Designing a minibinder against PTS sugar transporter subunit IIB

The target is PTS sugar transporter subunit IIB from Lachnospiraceae.

Target sequence: MIRLLRVDDSFLYGKKALLWINATRAKVIVLIDNGLRFDYFAQSLLTMACPPQAELVFLDVEEARAAAGQYRNSREPVLMVAGSFSQLLGLSPSLEGVVRVNVGSVRESSSDELQALKKLREQDMEFEICDLPEDVPVRLE

Starting binder sequence: MSEVDRLLRRFMRLLRANRKRVEAAGFSPKDARALFEGRDGEEFRDALAWLYRFVRRRSRRRRRRR

Co-folded model of the target and the binder:
């Protein structure tokens, strides 16, 4: 079961990861980013920075599309984090039934990112800005 | 051996294996040791998170030398 779908270009680590793992009871954290998938230095840093209760899995967009059904149907709670709206858009055909997206840290909005967000909204996805679980969610319009 | 000592050893090995990238970002192994010295596990992971953002950010932008 996918307990949370999040967009965050800093992904998830440290205290933030612990708070979200506790809030979702996640056992698996799937980090989806075409750049991160092959950046083994960054992967090592994130793995060491992640609390040990959850397993980190690094996928590119294509791998995540192929695996989405497994994570949707998994008995273990899954937390998914995409590195950008464009990559979430590439994954979205496989996320049937997931309509609410949590937005964390996103860097400067490019025209490609704004266009991807627009297309995701046209697919009836709803976006909330919420960096930490205790934050009051702010709807992204 | 404590979990923090184990993590620090892994961290220092990682930095040495990636020295060029770390130094290009303006971070040295001496700074790394000082950053993590005396921390507990949660503080250590937060420091790693800071370093990840630091190295990622600096590797995207060229630094003028001197």
């Amino acid at each position: 079961m996918i307990r949370l779908l999040r967009v965050d270009d800093s992904f998830l680590y440290g205290k933030k990861a612990l708070l979200w793992i506790n809030a979702t009871r996640a056992k698996v954290i799937v980090l989806i980013d075409n750049g991160l998938r092959f950046d083994y230095f960054a992967q090592s840093l994130l793995t060491m920075a992640c609390p040990p209760q959850a397993e980190l899995v690094f996928l590119d967009v294509e791998e995540a599309r192929a695996a989405a059904g497994q994570y949707r149907n998994s008995r273990e709670p899954v937390l998914m984090v995409a590195g950008s709206f464009s990559q979430l858009l590439g994954l979205s055909p496989s996320l049937e039934g997931v309509v609410r997206v949590n937005v964390g840290s996103v860097r400067e909005s490019s025209s490609d990112e704004l266009q991807a967000l627009k297309k995701l909204r046209e697919q009836d996805m709803e976006f909330e800005i919420c960096d930490l679980p205790e934050d009051v969610p702010v709807r992204l319009e | 051996m404590s979990e923090v000592d184990r993590l620090l050893r892994r961290f220092m090995r990682l930095l040495r294996a990636n020295r060029k990238r770390v130094e290009a970002a303006g971070f040295s192994p001496k700074d790394a040791r000082a950053l993590f010295e005396g921390r507990d596990g949660e503080e250590f992971r937060d420091a790693l998170a800071w370093l990840y953002r630091f190295v990622r950010r600096r590797s995207r932008r060229r630094r003028r030398r001197r």

Every structure and binding effect described here is a computational prediction, not a measurement.

1. Problem: In the starting binder's helix 3, D46 hydrogen-bonds to the backbone of target K15, and Y52 rests against target Y13, A42, L45 and L46. Would a candidate with D46→H and Y52→D be preferred for engaging the target? Solution: No, the starting design is predicted to bind better and stays. The candidate has no reliable pose. Placing a charge in a hydrophobic patch is probably costly, though the swaps cannot be separated.

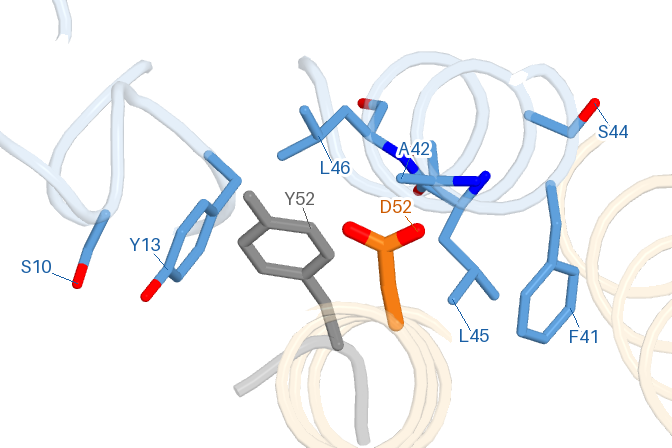
Y52→D is overlaid on the earlier pose near target Y13, A42, L45 and L46, with the old side chain gray, the new one orange and target residues blue. The close-ups each come from a single predicted structure, whose polar contacts are dashed; the discussion ignores those that don't recur across predictions.

2. Problem: In helix 1, binder F11 contacts target L45 and M48, while R21 forms a salt bridge with target D39 and leans on target F41. Characterise the binding outcome of F11→Y with R21→Q. Solution: Impaired binding is predicted, and the swaps are dropped. The binder's placement becomes uncertain. Neutral glutamine cannot keep the salt bridge, which may contribute.

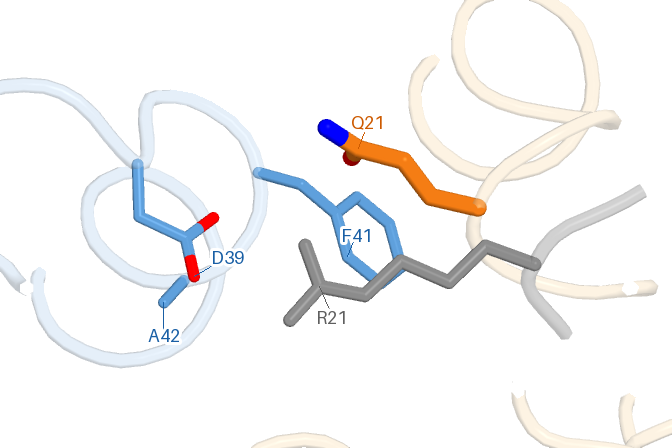
R21→Q is shown with target D39, F41 and A42.

3. Problem: Binder V22 in helix 1 touches target F41, while binder R39, in a loop, has no lasting contact. What do V22→P and R39→M do to affinity? Solution: They lower predicted affinity, so neither is kept. No dependable complex emerges, possibly because proline, lacking a backbone amide hydrogen, disturbs the helix.

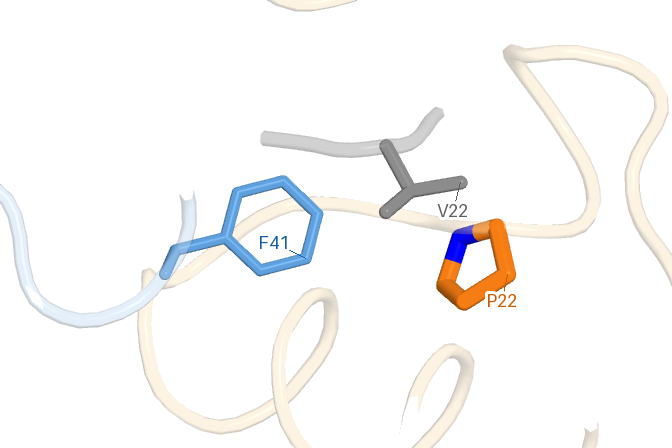
V22→P is overlaid on the earlier pose beside target F41.

4. Problem: Binder R21 meets target D39 and F41. In helix 3, binder R45 touches target A49, while binder A49 and R53 contact target Y13, R53 with a hydrogen bond. Are R21→Q, R45→K, A49→P and R53→Q predicted to strengthen or weaken binding? Solution: They are predicted to weaken it and are discarded. The pose is unresolved, but a mid-helix proline and a missing salt bridge are both plausible causes.

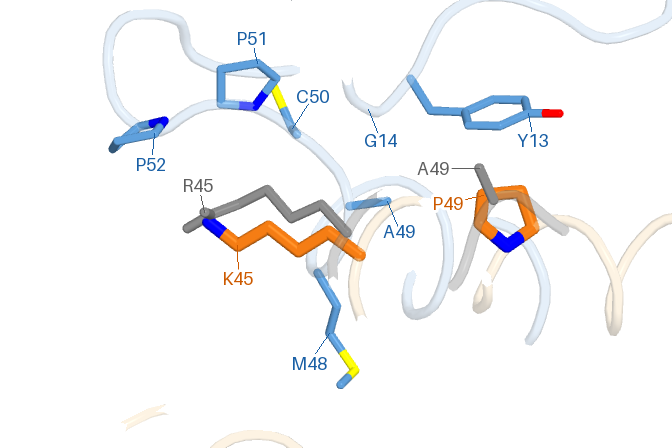
R45→K and A49→P are shown with target Y13, A49 and P51.

5. Problem: In helix 3, binder L48 lies against target M48 and A49, and L51 grazes target L45. Comment on whether L48→M with L51→I favours or disfavours binding. Solution: The pair does neither in the prediction, so the starting design stays. The methionine keeps both contacts and adds target L45, while the isoleucine makes no steady contact. These similar hydrophobic side chains appear to be tolerated.

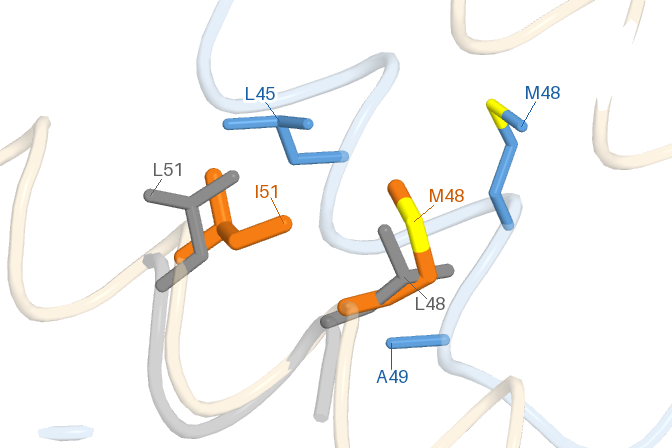
L48→M and L51→I are shown with target L45, M48 and A49.

6. Problem: Binder L14 in helix 1 nestles among target F41, S44, L45 and M48. Binder L48 touches target M48 and A49, L51 grazes target L45, and R57 has no steady partner. Statement: L14→Q, L48→F, L51→T and R57→A would impair recognition. True? Solution: True, predicted recognition is impaired, and the candidate is set aside. It cannot be placed with confidence. Polar glutamine may suit the greasy patch poorly, though any of the swaps could contribute.

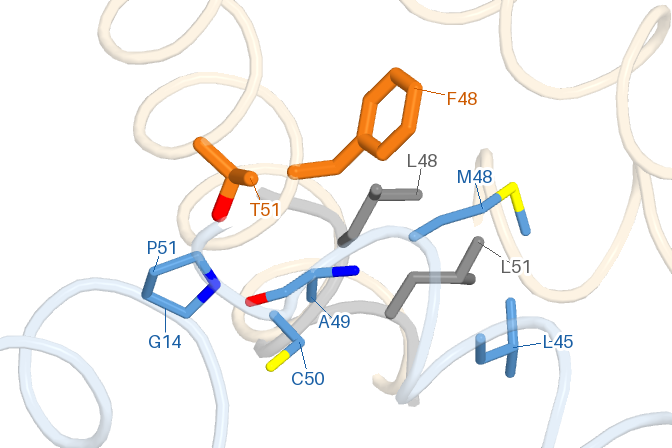
L48→F and L51→T are shown with target L45, M48 and A49.

7. Problem: In helix 1, binder R10 touches target M48, and L14 touches target F41, S44, L45 and M48. Would R10→Y with L14→A be preferred over the best design so far? Solution: No, the starting design is expected to bind better and remains. No trustworthy pose is found. Alanine probably leaves leucine's space unfilled, although the tyrosine's part is unknown.

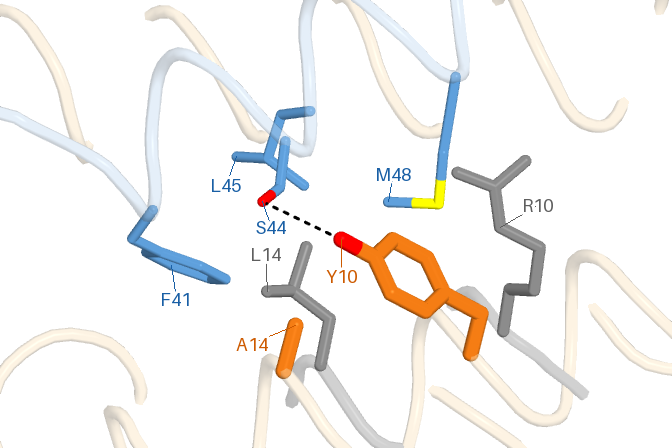
L14→A and R10→Y are shown with target F41, S44, L45 and M48.

8. Problem: Binder R10, F11 and L48 all touch target M48, with F11 also on target L45 and L48 on target A49. Binder Y52 covers target Y13, A42, L45 and L46. Characterise the binding outcome of R10→Q, F11→L, L48→A and Y52→F. Solution: Greatly improved binding is predicted, making this the best design so far. Binder Q10 and A48 keep the old contacts, L11 only brushes its partners, and F52 adds target S10 and F11. Binder F44 now settles on target M48, and L51 on target L45. Smaller side chains may let the helices seat more closely, but no single swap can take the credit.

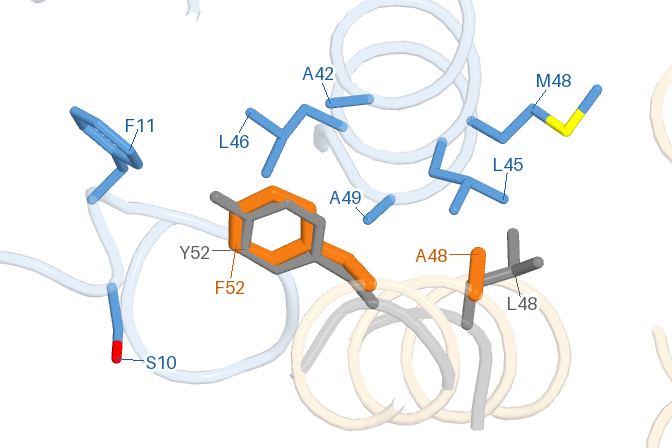
Y52→F and L48→A are shown with target S10, F11, L45, L46 and M48.

9. Problem: Binder E42 in helix 3 lies against target K15. What does E42→D do to affinity? Solution: It lowers predicted affinity sharply, so E42 stays. Aspartate keeps the negative charge but loses the contact, suggesting that glutamate's extra reach, or its greater preference for helices, matters.

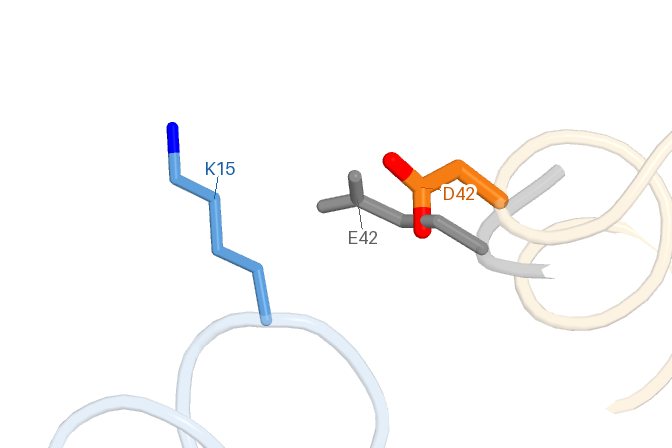
E42→D is shown with target K15.

10. Problem: Binder S28, in a loop, has no steady contact, and binder A49 touches target Y13. Are S28→T and A49→Y predicted to strengthen or weaken binding? Solution: They are predicted to strengthen it, and both carry forward. Binder Y49 hydrogen-bonds to the backbone of target S10 and L12 and presses against target L12, Y13 and L46. Binder R53 loses target Y13, and R56 its hydrogen bond to target D9. Since T28 makes no steady contact, the tyrosine's ring and hydroxyl are the likelier cause, though it is not tested alone.

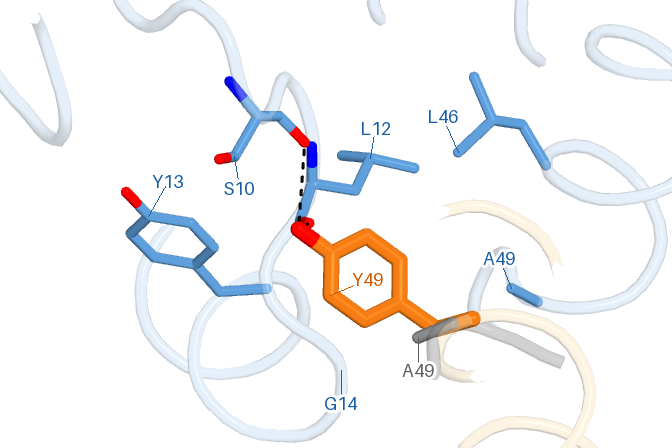
A49→Y is shown with target S10, L12, Y13 and L46.

11. Problem: Binder L51 contacts target L45, and R53 now rests on target S10. Comment on whether L51→V with R53→M favours or disfavours binding. Solution: The pair disfavours predicted binding and is dropped. Both contacts persist, binder L11 gains target M48 and R56 bonds to target D9, but binder F44 leaves target M48. These mixed changes do not clearly explain the result.

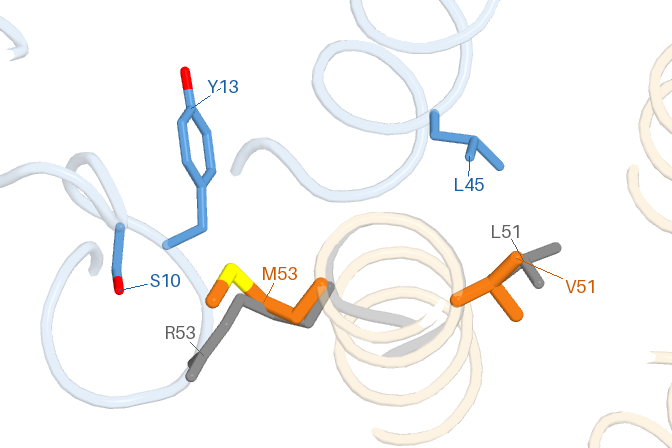
R53→M and L51→V are shown with target S10, Y13 and L45.

12. Problem: In helix 3, binder E42 now only brushes target K15, F44 touches target M48, R45 touches target A49 and P51, and R60 has no steady partner. Statement: E42→L, F44→L, R45→M and R60→L would impair recognition. True? Solution: True, predicted recognition suffers greatly, and none is kept. The new leucines make no lasting contact, while M45 keeps arginine's partners and adds target C50. Despite some gains elsewhere, binder L14 loses target L45, and L15 loses target F41. Poorer coverage of the hydrophobic patch may be responsible.

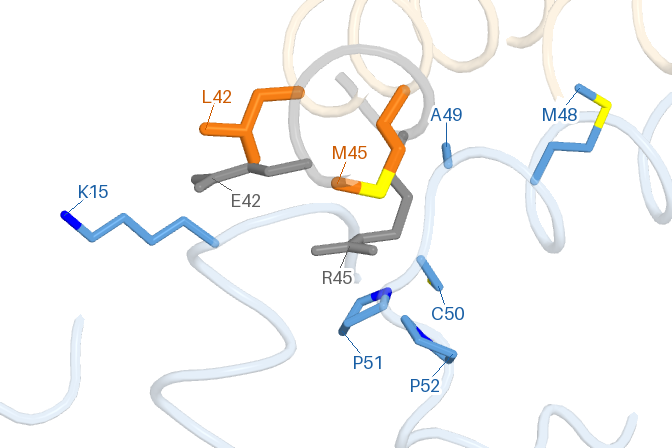
R45→M and E42→L are shown with target K15, A49, C50 and P51.

13. Problem: Binder E42 brushes target K15, while Y49 bonds to the target backbone and contacts target L12, Y13 and L46. Would E42→Y with Y49→I be preferred? Solution: No, the best design so far is predicted to bind far better and stays. Binder Y42 finds no steady partner, and I49 touches target Y13 and A49 without hydrogen bonds. Target M48 gains binder L11 but loses binder L14, F44 and A48. The missing bonds and looser packing probably both count.

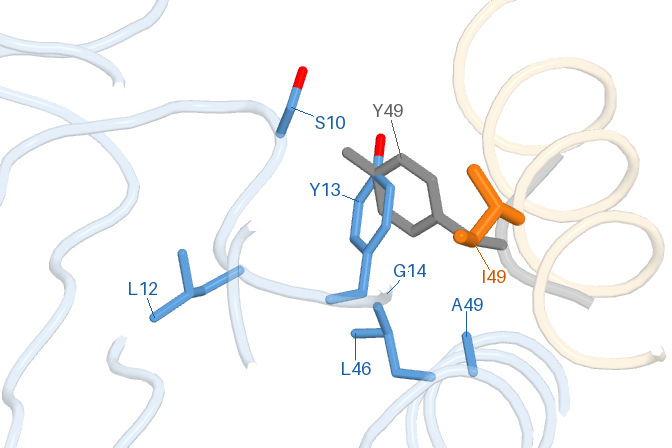
Y49→I is shown with target S10, L12, Y13 and A49.

14. Problem: Binder V55 in helix 3 sits against target F41. Characterise the binding outcome of V55→A. Solution: Severely impaired binding is predicted, so V55 stays. Alanine hardly reaches the ring, and binder L14 loses target M48. A new salt bridge from binder R60 to target D9 apparently cannot replace that hydrophobic packing.

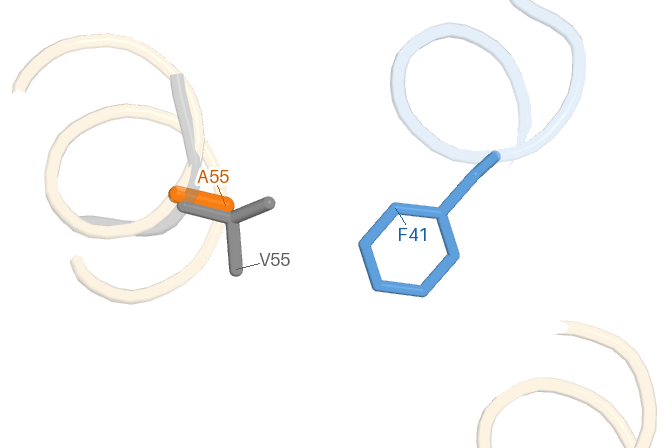
V55→A is shown with target F41.

15. Problem: Binder R21 meets target D39 and F41, A48 touches target M48 and A49, R53 touches target S10, and R56 skims target D9, F11 and D33. What do R21→E, A48→G, R53→L and R56→Q do to affinity? Solution: They lower predicted affinity steeply and are discarded. The pose is unreliable. Glutamate may repel target D39, and glycine may loosen helix 3.

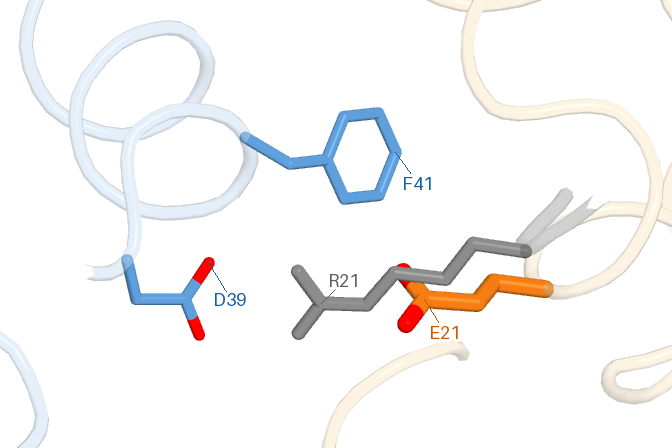
R21→E is shown with target D39 and F41.

16. Problem: Binder L14 contacts target F41, S44, L45 and M48, E42 brushes target K15, R45 touches target A49 and P51, and R53 touches target S10. Are L14→Y, E42→W, R45→M and R53→I predicted to strengthen or weaken binding? Solution: They are predicted to weaken it greatly, and none carries forward. No convincing complex is modelled. Tyrosine may crowd the space leucine fills, but the other swaps could matter as much.

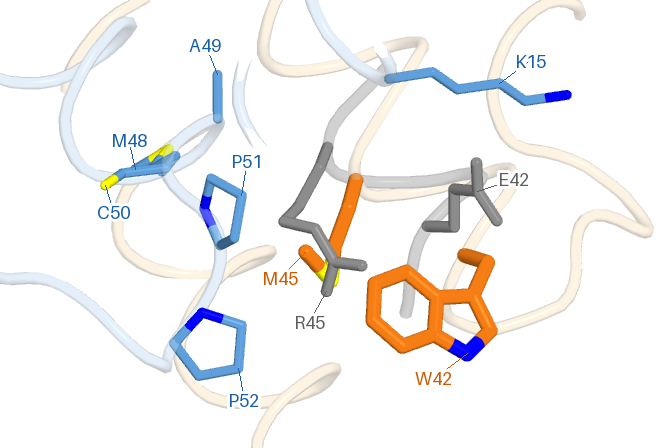
R45→M and E42→W are overlaid on the earlier pose near target K15, A49 and P51.

17. Problem: Binder V22 rests on target F41. Comment on whether V22→A favours or disfavours binding. Solution: It strongly disfavours predicted binding, so V22 stays. Alanine only skims the ring, binder L14 loses target M48, and F52 loses target L45, although binder L11 and R56 gain contacts. Valine's bulk probably helps seat the wider interface.

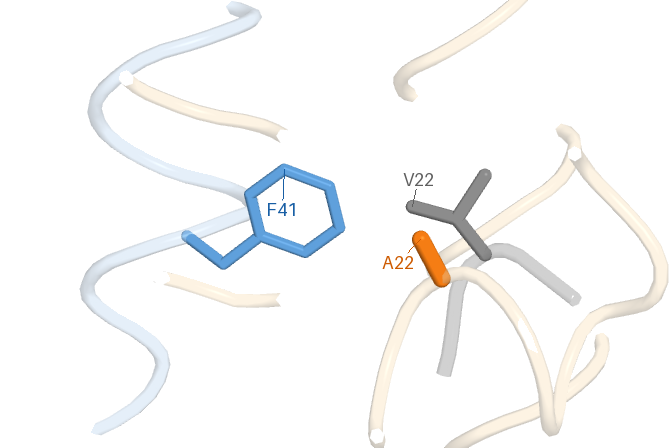
V22→A is shown with target F41.

18. Problem: Binder F52 fits among target F11, A42, L45 and L46. Statement: F52→W would impair recognition. True? Solution: True, predicted recognition is impaired, and F52 stays. Tryptophan keeps those partners and adds target S10, and binder R56 bonds to the backbone of target D9, but binder L14 loses target M48. The larger ring may nudge the binder out of its best fit.

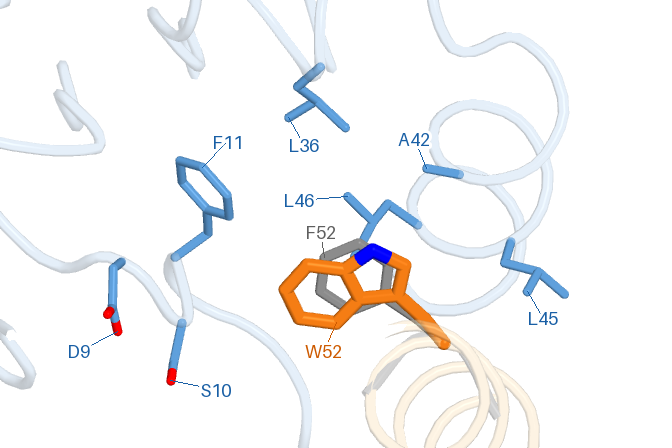
F52→W is shown with target S10, F11, A42, L45 and L46.

19. Problem: Binder S59 in helix 3 makes no lasting target contact. Would S59→E be preferred over the best design so far? Solution: Yes, it is predicted to bind better and is kept. E59 has no steady contact either, but its neighbour R60 gains a salt bridge with target D9. The effect seems indirect, with glutamate perhaps steadying the helix or orienting nearby arginines.

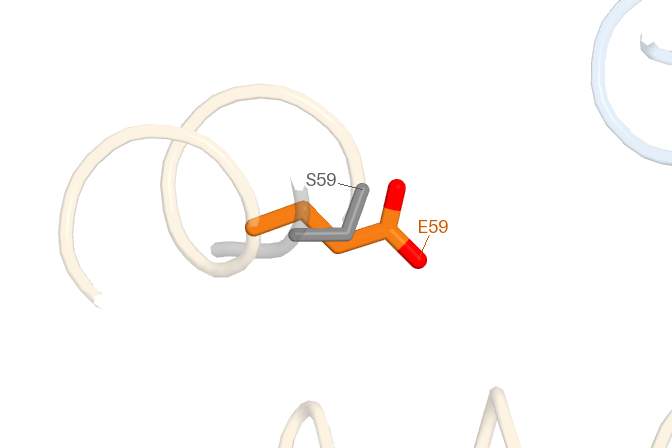
S59→E is shown with no target residue close enough to draw.

The overall best design is candidate 19, which carries R10→Q, F11→L, S28→T, L48→A, A49→Y, Y52→F and S59→E. It is predicted to bind far better than the start, with a confidently modelled interface.

Final binder sequence: MSEVDRLLRQLMRLLRANRKRVEAAGFTPKDARALFEGRDGEEFRDAAYWLFRFVRRRERRRRRRR

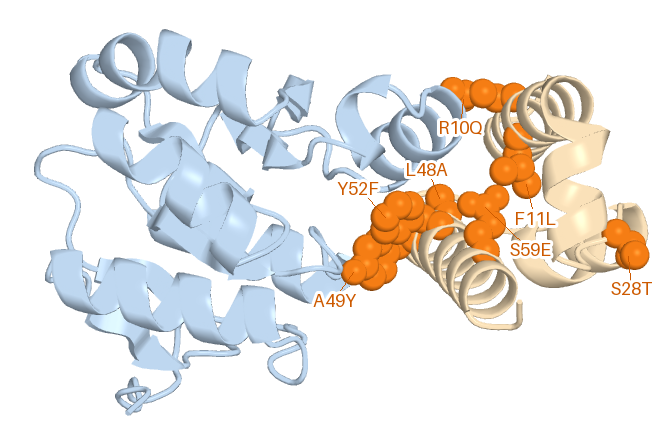
The final complex has the target in pale blue and the binder in pale orange, with side chains that differ from the start as orange spheres.

The predictions favour close hydrophobic packing around the target helix bearing F41, L45 and M48. Binder L14 touches all three, and binder L15, N18, V22 and V55 surround target F41, where both valines appear to need their bulk. Binder F44 covers target M48, and L51 covers target L45. Phenylalanine suits binder position 52 better than tryptophan, and it is favoured together with the smaller Q10, L11 and A48.

Around that core, the predictions favour a tyrosine at binder position 49 that both packs and bonds to the target backbone, arginines at 21 and 60 facing target D39 and D9, and glutamates at 42 and 59. They disfavour shortening binder V22, V55 or E42 and enlarging F52. Less certainly, since these swaps come only in combinations, they also argue against replacing binder L14, R21 or Y49, putting a charge at position 52, and placing proline in the contacting helices.